The starting design was an antibody Fv, a heavy and a light variable domain, set against a helix-turn-helix domain-containing protein from Bacillales. Every structure and outcome described here is a computer prediction, and none has been checked at the bench.

Target sequence: MLNISLDENELKKLALEEVRKRVEEIEEGMFLIDTKELCRLLSLSRPTVEKLFIYDPNFPSMRVGKKWIFHRKEVEEYIKRWSIDVRKKGGNVECD

Starting design: VH: QVKLVQSGAEVKKPGASVKVSCKASGYTFTKYYIAWVRQAPGQGLEWIGEINPNGGETNYAQKFQGRATMTADTSTSTVYMELSSLRSEDTAVYYCARELGGDDIFDVWGQGTTVTVSS VL: DIQMTQSPSSLSASVGDRVTITCQASQDIDDDLNWYQQKPGKAPKLLIYYADELQSGVPSRFSGSGSGTDYTFTISSLQPEDIATYYCQQDYGLPSTFGGGTKVEIK

Modelled complex:
Amino acid sequence: MLNISLDENELKKLALEEVRKRVEEIEEGMFLIDTKELCRLLSLSRPTVEKLFIYDPNFPSMRVGKKWIFHRKEVEEYIKRWSIDVRKKGGNVECD
Amino acid sequence: QVKLVQSGAEVKKPGASVKVSCKASGYTFTKYYIAWVRQAPGQGLEWIGEINPNGGETNYAQKFQGRATMTADTSTSTVYMELSSLRSEDTAVYYCARELGGDDIFDVWGQGTTVTVSS
Amino acid sequence: DIQMTQSPSSLSASVGDRVTITCQASQDIDDDLNWYQQKPGKAPKLLIYYADELQSGVPSRFSGSGSGTDYTFTISSLQPEDIATYYCQQDYGLPSTFGGGTKVEIK
Repeated sequence: MLNISLDENELKKLALEEVRKRVEEIEEGMFLIDTKELCRLLSLSRPTVEKLFIYDPNFPSMRVGKKWIFHRKEVEEYIKRWSIDVRKKGGNVECD
Repeated sequence: QVKLVQSGAEVKKPGASVKVSCKASGYTFTKYYIAWVRQAPGQGLEWIGEINPNGGETNYAQKFQGRATMTADTSTSTVYMELSSLRSEDTAVYYCARELGGDDIFDVWGQGTTVTVSS
Repeated sequence: DIQMTQSPSSLSASVGDRVTITCQASQDIDDDLNWYQQKPGKAPKLLIYYADELQSGVPSRFSGSGSGTDYTFTISSLQPEDIATYYCQQDYGLPSTFGGGTKVEIK
């Protein structure tokens, strides 16, 4: 039988880390969004979102069956970087 | 410009089959599903099914399962819909339509193909 | 299948009138509701998607609203070129289904 001995403070730390990890997992699961929610999150039309993001291989999109699904936090991180790049290029985005 | 052009009108007898084509241009053919929707004279719109031109995956409304067959030819950017065992109630205008990716939002429509089934 | 009940089936109004068409889904469709215009002998044309988003090039007199099971399409000031049949369509589930249509005529 393996003996595992942790003091009370170590057990509390591990328990708190596990609770934090569970909350983070729940938040990620709660923030999977579809294309409609993506357009609303970005305040952009669907054709614009398709043209700029969905079909860009660097954009954090995934397919579940036919449906496009996005991890909200990954989208937010991508958009922060993308917006910095847009401002460096004069603040304009060309759409076809 | 994004465009869908369909084949011409067809007149068929009951029991025959019909194959309608839909040629796409002005966009990347394999990025968008194509749906087929029909409209009987004086009636509303009825979804038949859809095809993913990338790989040929299809979904059919239960009413058409076993009678409708959709295929895609990526070399010509053309989808086809074949309807077999035709009946008089299959008389309709058949439309192809482009779906916005991942949803059944039909942003571009073909001009329609009239199929008449009469004895 | 999700049933779409559209009303009225037809209406007559004067140029400049406000026109309202309703569409009720047999279950919650979470704003996955589109509106199409079809003129005689023509293919349908997308006007509104996601219940309230105006398609590019569509005049601002057209609008959509609603949520859950109940959706509304409005023409704020009817124009002669708006004579058409209007259809709602749900894209929440497969098969996608359409309302029965509303024929709009000018008096």

Numbering runs sequentially along each chain, and binder residues are marked heavy or light. The Fv sat on a largely basic surface. Heavy Glu50, Glu99 and Asp104 formed salt bridges with the target's loop residue Lys66, while heavy Tyr33 packed against it. The heavy CDR3 also reached the target's Arg46, Glu50 and Lys67, and heavy Lys31 rested on its Tyr55. Light Asp30, Asp31 and Asp32 paired with the target's helical Lys36 and Arg40, and light Tyr49 and Tyr50 met its Arg46.

Each variant was built on the template, the best design up to that point, and compared with it.

## Basic residues in heavy CDR3

Heavy L100K+G101R+D103K made the Fv much less likely to bind, by the model. Heavy Leu100 had packed on the target's Arg46, Gly101 had made backbone hydrogen bonds to target Arg46 and Glu50, and heavy Asp103 had paired with target Arg46 and Lys67. The variant had no reliable placement. Adding positive charge opposite a basic patch probably caused repulsion, though no single change could be blamed.

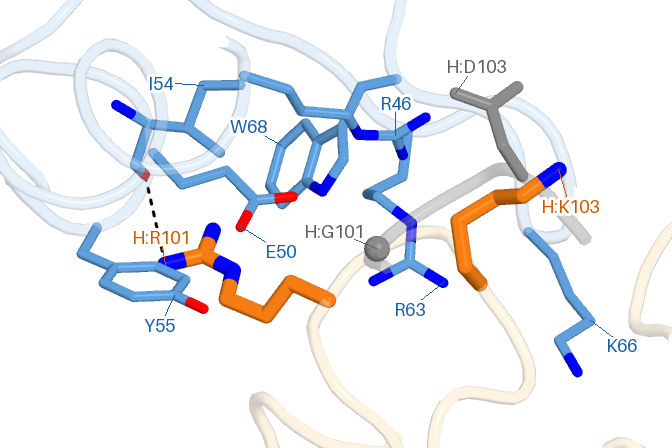
Heavy G101R and D103K near the target's Arg46, Glu50 and Lys66, with old side chains gray, new ones orange and target residues blue. Dashes in these pictures mark polar contacts in a single prediction; the text goes by what most predictions agree on, which may be fewer bonds.

## Valine at heavy 100

With heavy L100V, the model rated binding more likely. Valine still packed on the target's Arg46, but its surroundings shifted. Heavy Tyr32 settled on target Tyr55, and the backbone of heavy Gly101 traded target Arg46 for Thr35. Arg46 also lost its salt bridge with heavy Asp103 and its hydrogen bond with light Tyr50. The shorter side chain may have let the loop seat better despite those losses. This variant became the template.

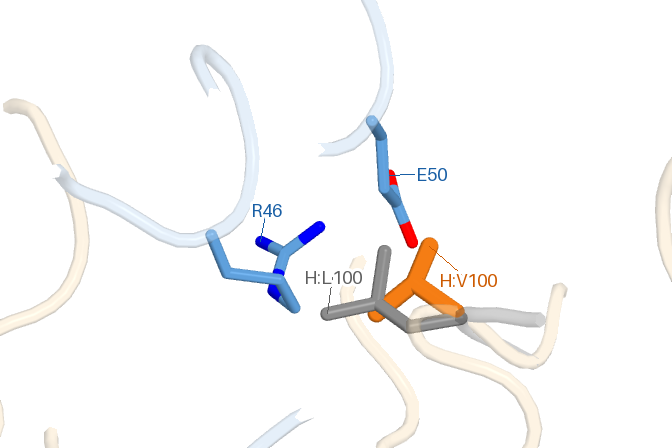
Heavy L100V beside the target's Arg46 and Glu50, with the old binder laid onto the new pose.

## Glutamine at light 50

Light Y50Q was far less likely to bind in the prediction. This CDR2 tyrosine had packed on the target's Lys36 and made a backbone hydrogen bond to its Arg40. With glutamine, the model could not settle on a pose. An aromatic ring offers a broad face to a lysine's hydrocarbon stem, which a flexible amide presumably could not match.

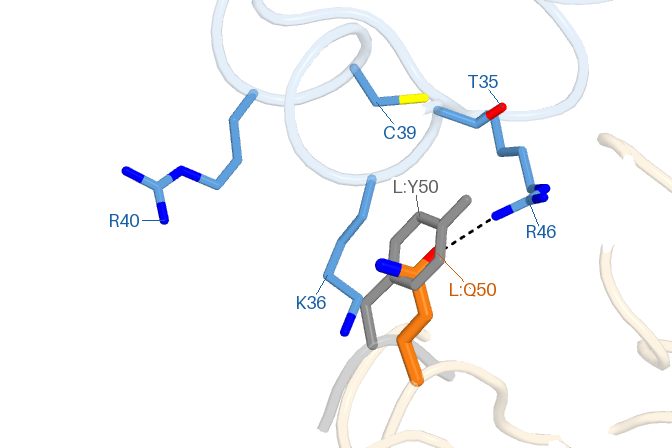
Light Y50Q near the target's Lys36, Arg40 and Arg46.

## Arginine at light 50

The model judged light Y50R much less likely to bind as well. Tyrosine's contacts with the target's Lys36 and Arg40 again gave way to an uncertain pose. Besides removing the ring, arginine brought positive charge among basic residues, a plausible added cost.

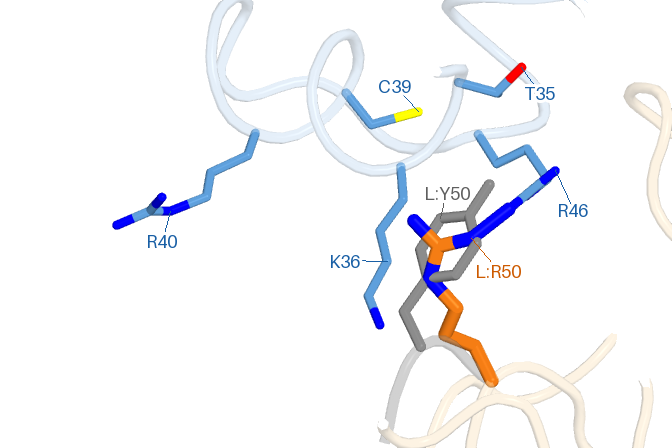
Light Y50R near the target's Thr35, Lys36 and Arg40.

## Histidine at heavy 59

Heavy N59H left the predicted chance of binding about where it was. Neither asparagine nor histidine kept a lasting contact with the target from this CDR2 position, so the template was retained.

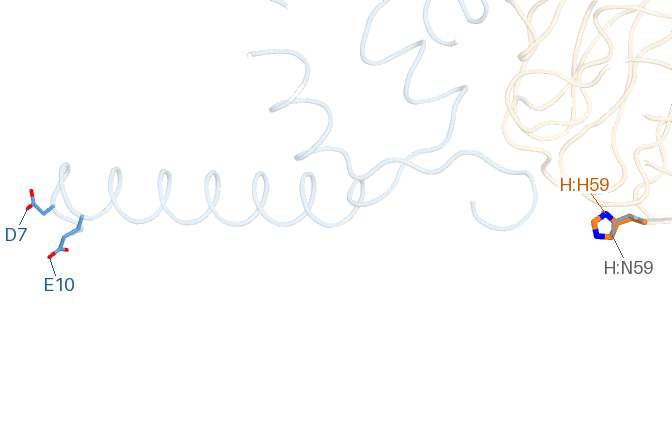
Heavy N59H with the target's Asp7 and Glu10.

## Changes in three loops

Combining heavy Y32W+G101L with light D31N made binding far less likely, by the model. Heavy Tyr32 had lain on the target's Tyr55, heavy Gly101 had hydrogen bonded through its backbone to target Thr35 and Glu50, and light Asp31 had paired with target Arg40. No dependable complex emerged. Crowding at the glycine, the larger ring or the lost charge could each have contributed.

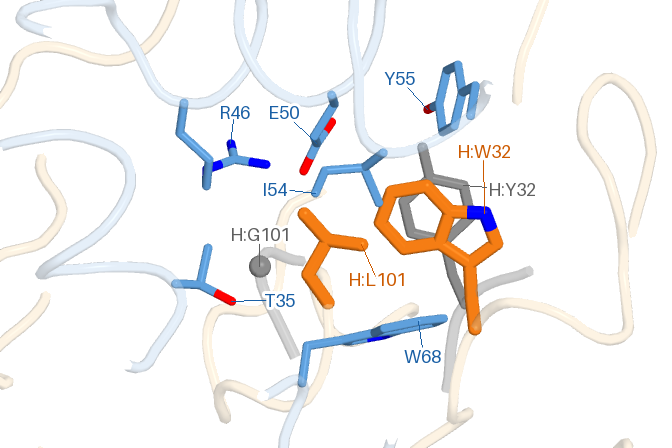
Heavy G101L and Y32W near the target's Thr35, Glu50 and Tyr55.

## Glutamate at light 49

Light Y49E came out more likely to bind, according to the model. Tyrosine at this framework position had packed on the target's Arg46. Glutamate kept the packing and added a salt bridge, which probably helped by giving the arginine an acidic partner. The change was carried forward alongside heavy L100V.

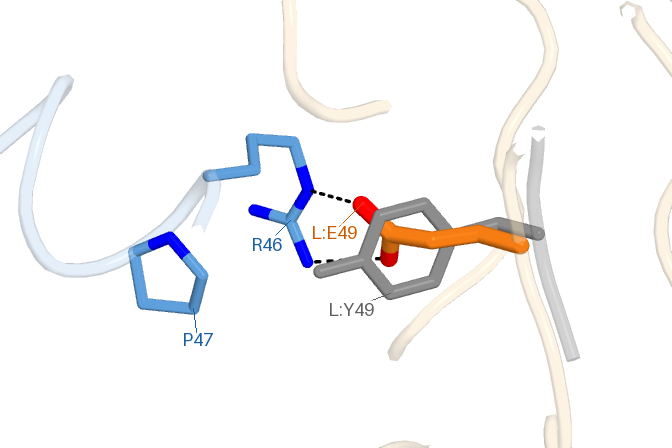
Light Y49E beside the target's Arg46 and Pro47.

## Heavy 33, 100 and 105

For heavy Y33N+V100L+I105L, the predicted likelihood of binding fell sharply. Heavy Tyr33 had packed on the target's Lys66 and heavy Val100 on its Arg46, which heavy Ile105 only grazed. The variant could not be placed with any certainty. It removed a ring and restored the less favored leucine at heavy 100, but the effects could not be separated.

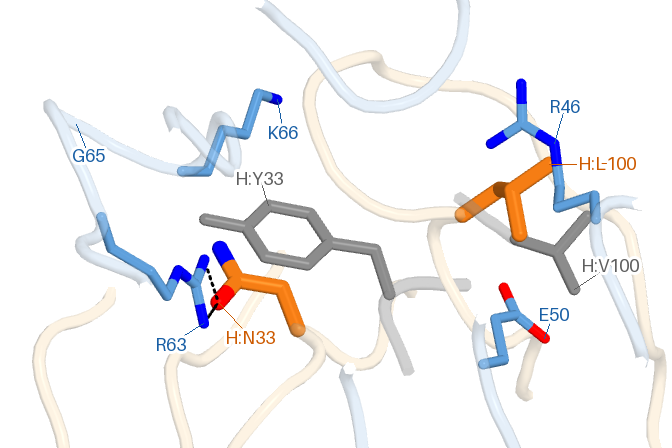
Heavy Y33N and V100L near the target's Arg46, Arg63 and Lys66.

## Isoleucine at light 32

Light D32I was less likely to bind, by the model. The CDR1 aspartate had formed a salt bridge with the target's Lys36, whereas isoleucine only brushed target Asp34, Lys36 and Lys67. It apparently gave up a polar interaction without supplying useful packing in return.

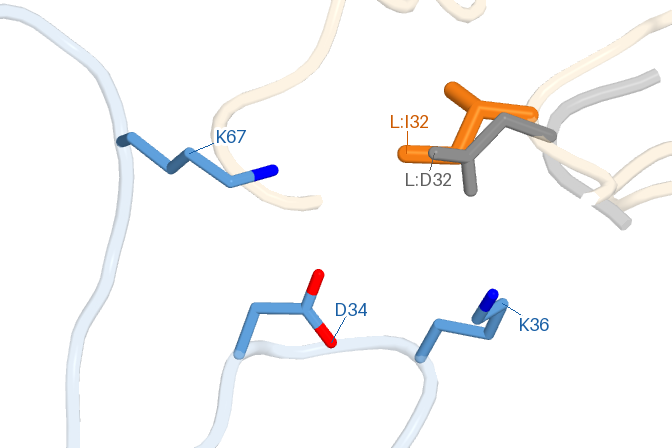
Light D32I among the target's Asp34, Lys36 and Lys67.

## Aspartate at heavy 33

The model found heavy Y33D less likely to bind. Tyrosine had packed on the target's Lys66, but the short aspartate hardly reached that lysine or target Arg63. With acidic partners already around Lys66, the ring seems to have been worth more than another negative charge.

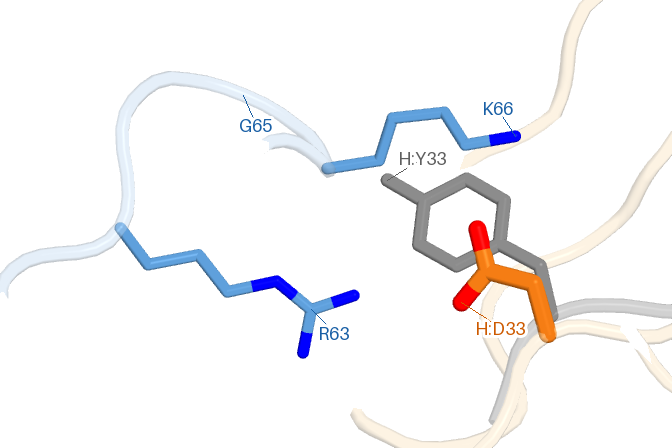
Heavy Y33D near the target's Arg63, Gly65 and Lys66.

## Heavy 31 and 100 with light 49

Heavy K31N+V100P with light E49Y lowered the modelled likelihood of binding. Heavy Asn31 stayed on the target's Tyr55, and heavy Pro100 kept the packing on target Arg46 while adding a backbone hydrogen bond. Light Tyr49 packed on Arg46 and hydrogen bonded to its backbone, but glutamate's salt bridge was gone. Heavy Gly101 and Asp103 regained their bonds to Arg46, and heavy Tyr32 its bond to target Glu50. These gains did not compensate. Undoing the helpful light 49 change was one plausible cause, though it was not isolated.

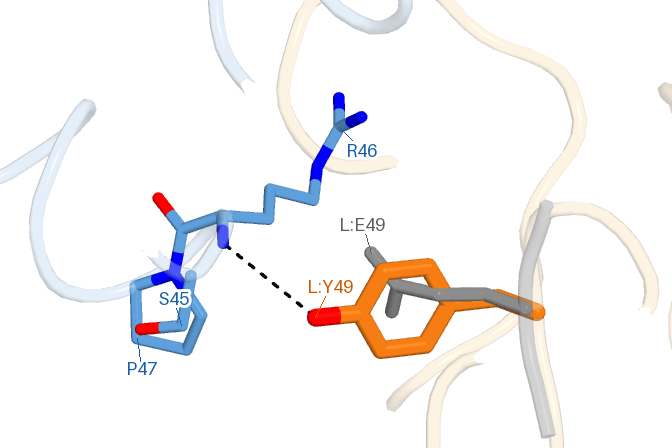
Light E49Y near the target's Ser45, Arg46 and Pro47.

## Threonine at light 30

Light D30T was about as likely to bind as the template, by the model. Threonine kept the backbone hydrogen bond to the target's Lys36 and replaced the salt bridge with a hydrogen bond. Like-charge contact with target Glu37 disappeared, while light Asp32 came close to target Asp34. The effects may have cancelled, and the change was not kept.

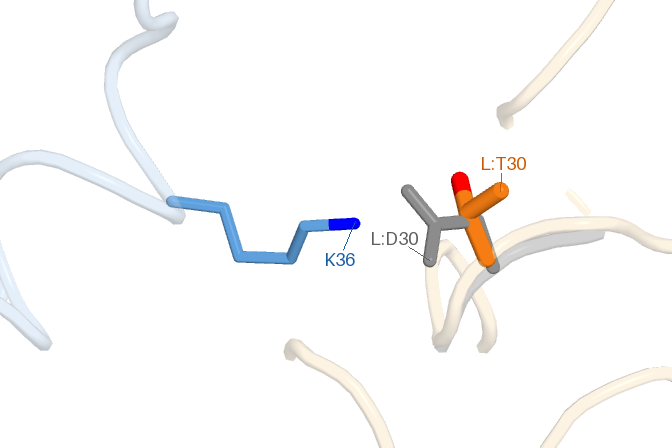
Light D30T beside the target's Lys36.

## Valine at light 50

Binding became less likely in the model with light Y50V. Valine packed on the target's Arg46, abandoning tyrosine's contacts with its Lys36 and Arg40. Heavy Lys31 and Tyr33 picked up target Arg63, and heavy Val100 moved from target Arg46 to Glu50. Heavy Gly101 lost its bond to that glutamate, and light Asp31 its salt bridge with target Arg40. The ring had apparently helped hold the whole Fv in position.

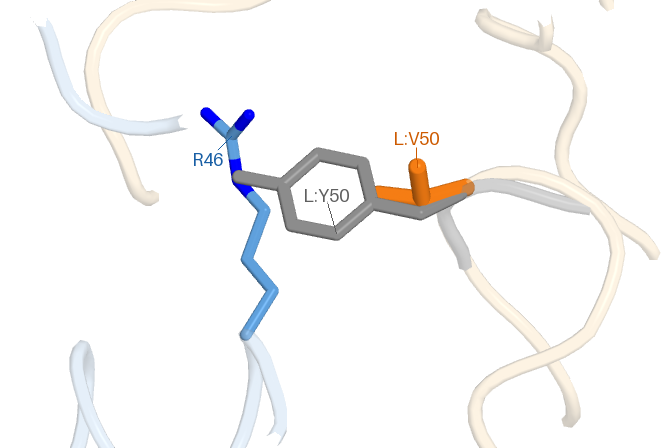
Light Y50V beside the target's Arg46, with the old binder laid onto the new pose.

## Heavy 31 and 50 with light 32

Heavy K31R+E50D with light D32Y was more likely to bind, by the model. Heavy Arg31 kept the packing on the target's Tyr55 and added backbone hydrogen bonds to Tyr55 and target Arg63. Heavy Asp50 retained the salt bridge with target Lys66 but no longer packed on it. Light Tyr32 exchanged the salt bridge with target Lys36 for packing on Lys36 and Asp34, plus a hydrogen bond to that aspartate. Heavy Asp103 also drew near target Asp34, a possible repulsion.

Tyrosine may have supplied the reach and polar tip that isoleucine lacked, but the credit belonged to the set. All three changes entered the template.

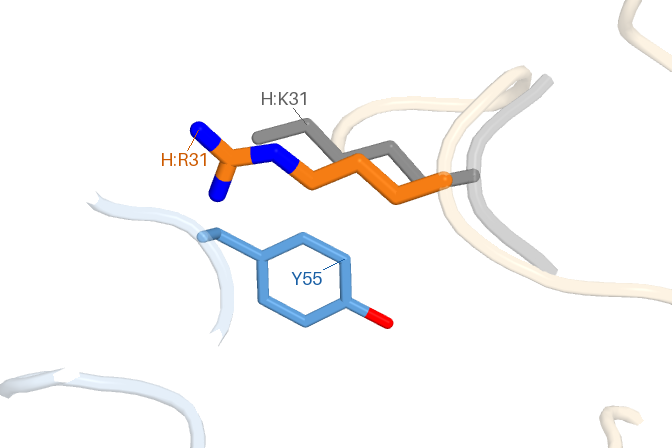
Heavy K31R beside the target's Tyr55.

## Heavy 52 with light 49 and 53

The model saw little difference with heavy N52D and light E49Q+E53D. Heavy 52 had no stable target contact before or after. Light Gln49 still packed on the target's Arg46, with a hydrogen bond replacing the salt bridge. Light 53, previously unengaged, now packed on target Ser45 and hydrogen bonded to the Arg46 backbone. Light Tyr50 gained packing on target Thr35 and Arg46, and light Asp52 paired with target Arg40. These additions may have offset the lost charge at light 49. The template stood.

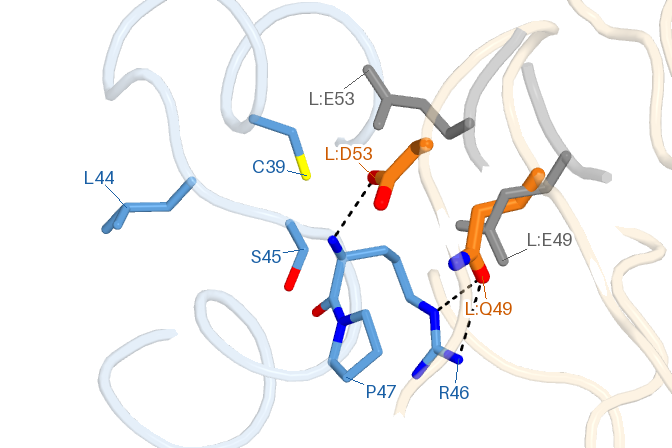
Light E49Q and E53D near the target's Ser45, Arg46 and Pro47.

## Aspartate at light 53

On its own, light E53D left binding about equally likely in the model and was not adopted. Neither acid held on to the target, suggesting that the aspartate's earlier contacts had depended on the accompanying changes.

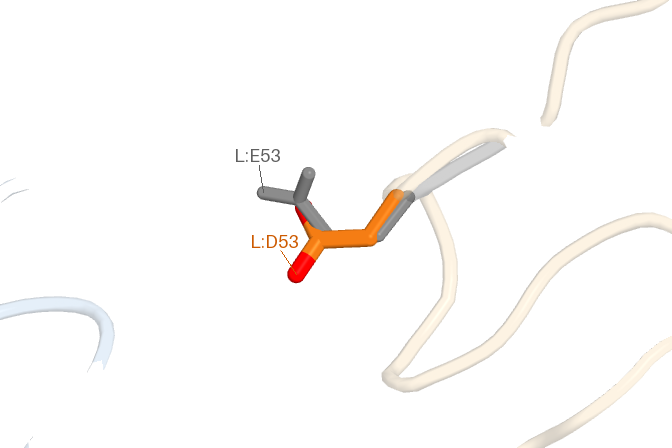
Light E53D, with no target residue close enough to be drawn.

## Asparagine at heavy 31

Heavy R31N made no appreciable difference to the predicted chance of binding. Asparagine preserved the packing on the target's Tyr55 and the backbone hydrogen bonds to its Tyr55 and Arg63. Arginine stayed in the template, although its charge appeared dispensable.

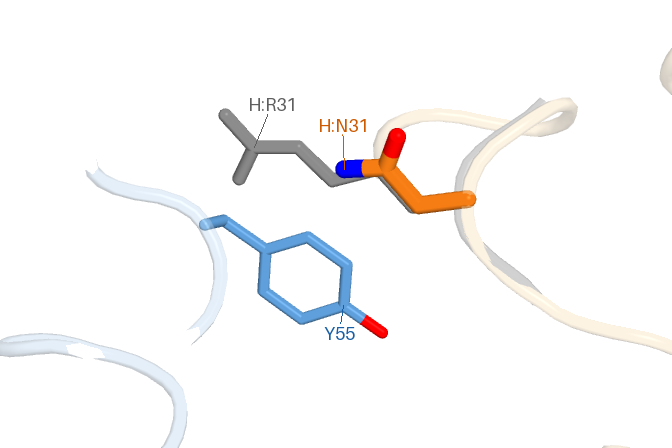
Heavy R31N beside the target's Tyr55.

## Alanine at heavy 100

By the model, heavy V100A was roughly as likely to bind as the template. Alanine still packed on the target's Arg46. Heavy Tyr32 gained packing and a hydrogen bond with target Glu50, and heavy Asp107 paired with Arg46. A small side chain seemed sufficient here, but the extra contacts brought no clear gain, and valine remained.

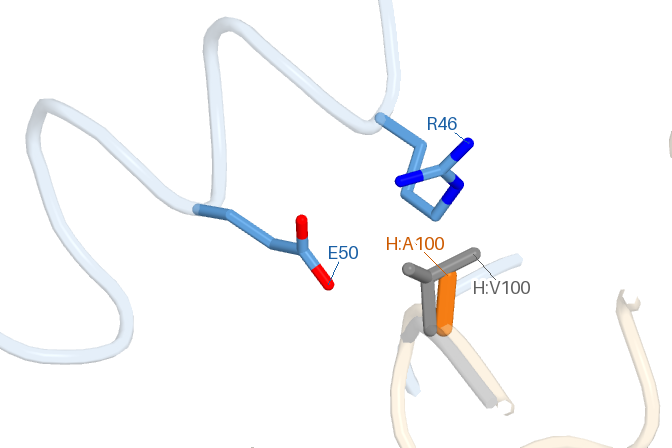
Heavy V100A near the target's Arg46 and Glu50.

## The final design

The best design carried heavy K31R+E50D+L100V and light D32Y+Y49E. By the model, it was much more likely to bind than the starting Fv, although confidence in its predicted interface was only moderate.

Final design: VH: QVKLVQSGAEVKKPGASVKVSCKASGYTFTRYYIAWVRQAPGQGLEWIGDINPNGGETNYAQKFQGRATMTADTSTSTVYMELSSLRSEDTAVYYCAREVGGDDIFDVWGQGTTVTVSS VL: DIQMTQSPSSLSASVGDRVTITCQASQDIDDYLNWYQQKPGKAPKLLIEYADELQSGVPSRFSGSGSGTDYTFTISSLQPEDIATYYCQQDYGLPSTFGGGTKVEIK

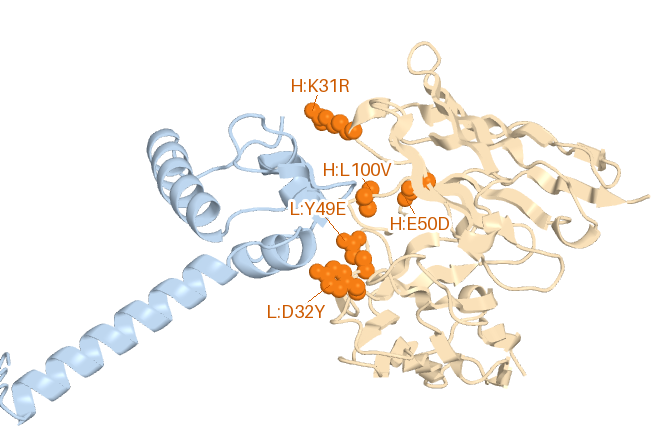
The final complex, with the target pale blue, the binder pale orange and side chains that differ from the start as orange spheres.

## What this target wants

The predictions favored acids facing the target's basic residues, interspersed with aromatic rings. Heavy Asp50, Glu99 and Asp104 met target Lys66, and heavy Asp103 met Lys67. Light Asp31 paired with target Arg40, light Asp30 with Lys36 and light Glu49 with Arg46. Neutral polar residues were tolerated at light 30 and, with other changes, at light 49.

Tyrosine was preferred at light 50, against target Lys36, and at heavy 33, against target Lys66 and Arg63. It also suited light 32 as part of a combination. Heavy 100 did best with a small nonpolar side chain on target Arg46. Next to it, heavy Gly101 bonded through its backbone to target Thr35 and Glu50, while heavy Tyr32 and either arginine or asparagine at heavy 31 covered target Tyr55.

The model disfavored replacing light Tyr50, putting aspartate at heavy 33 or putting isoleucine at light 32. Loading heavy CDR3 with positive charge or enlarging heavy Gly101 also looked risky, though both were tried only in combinations.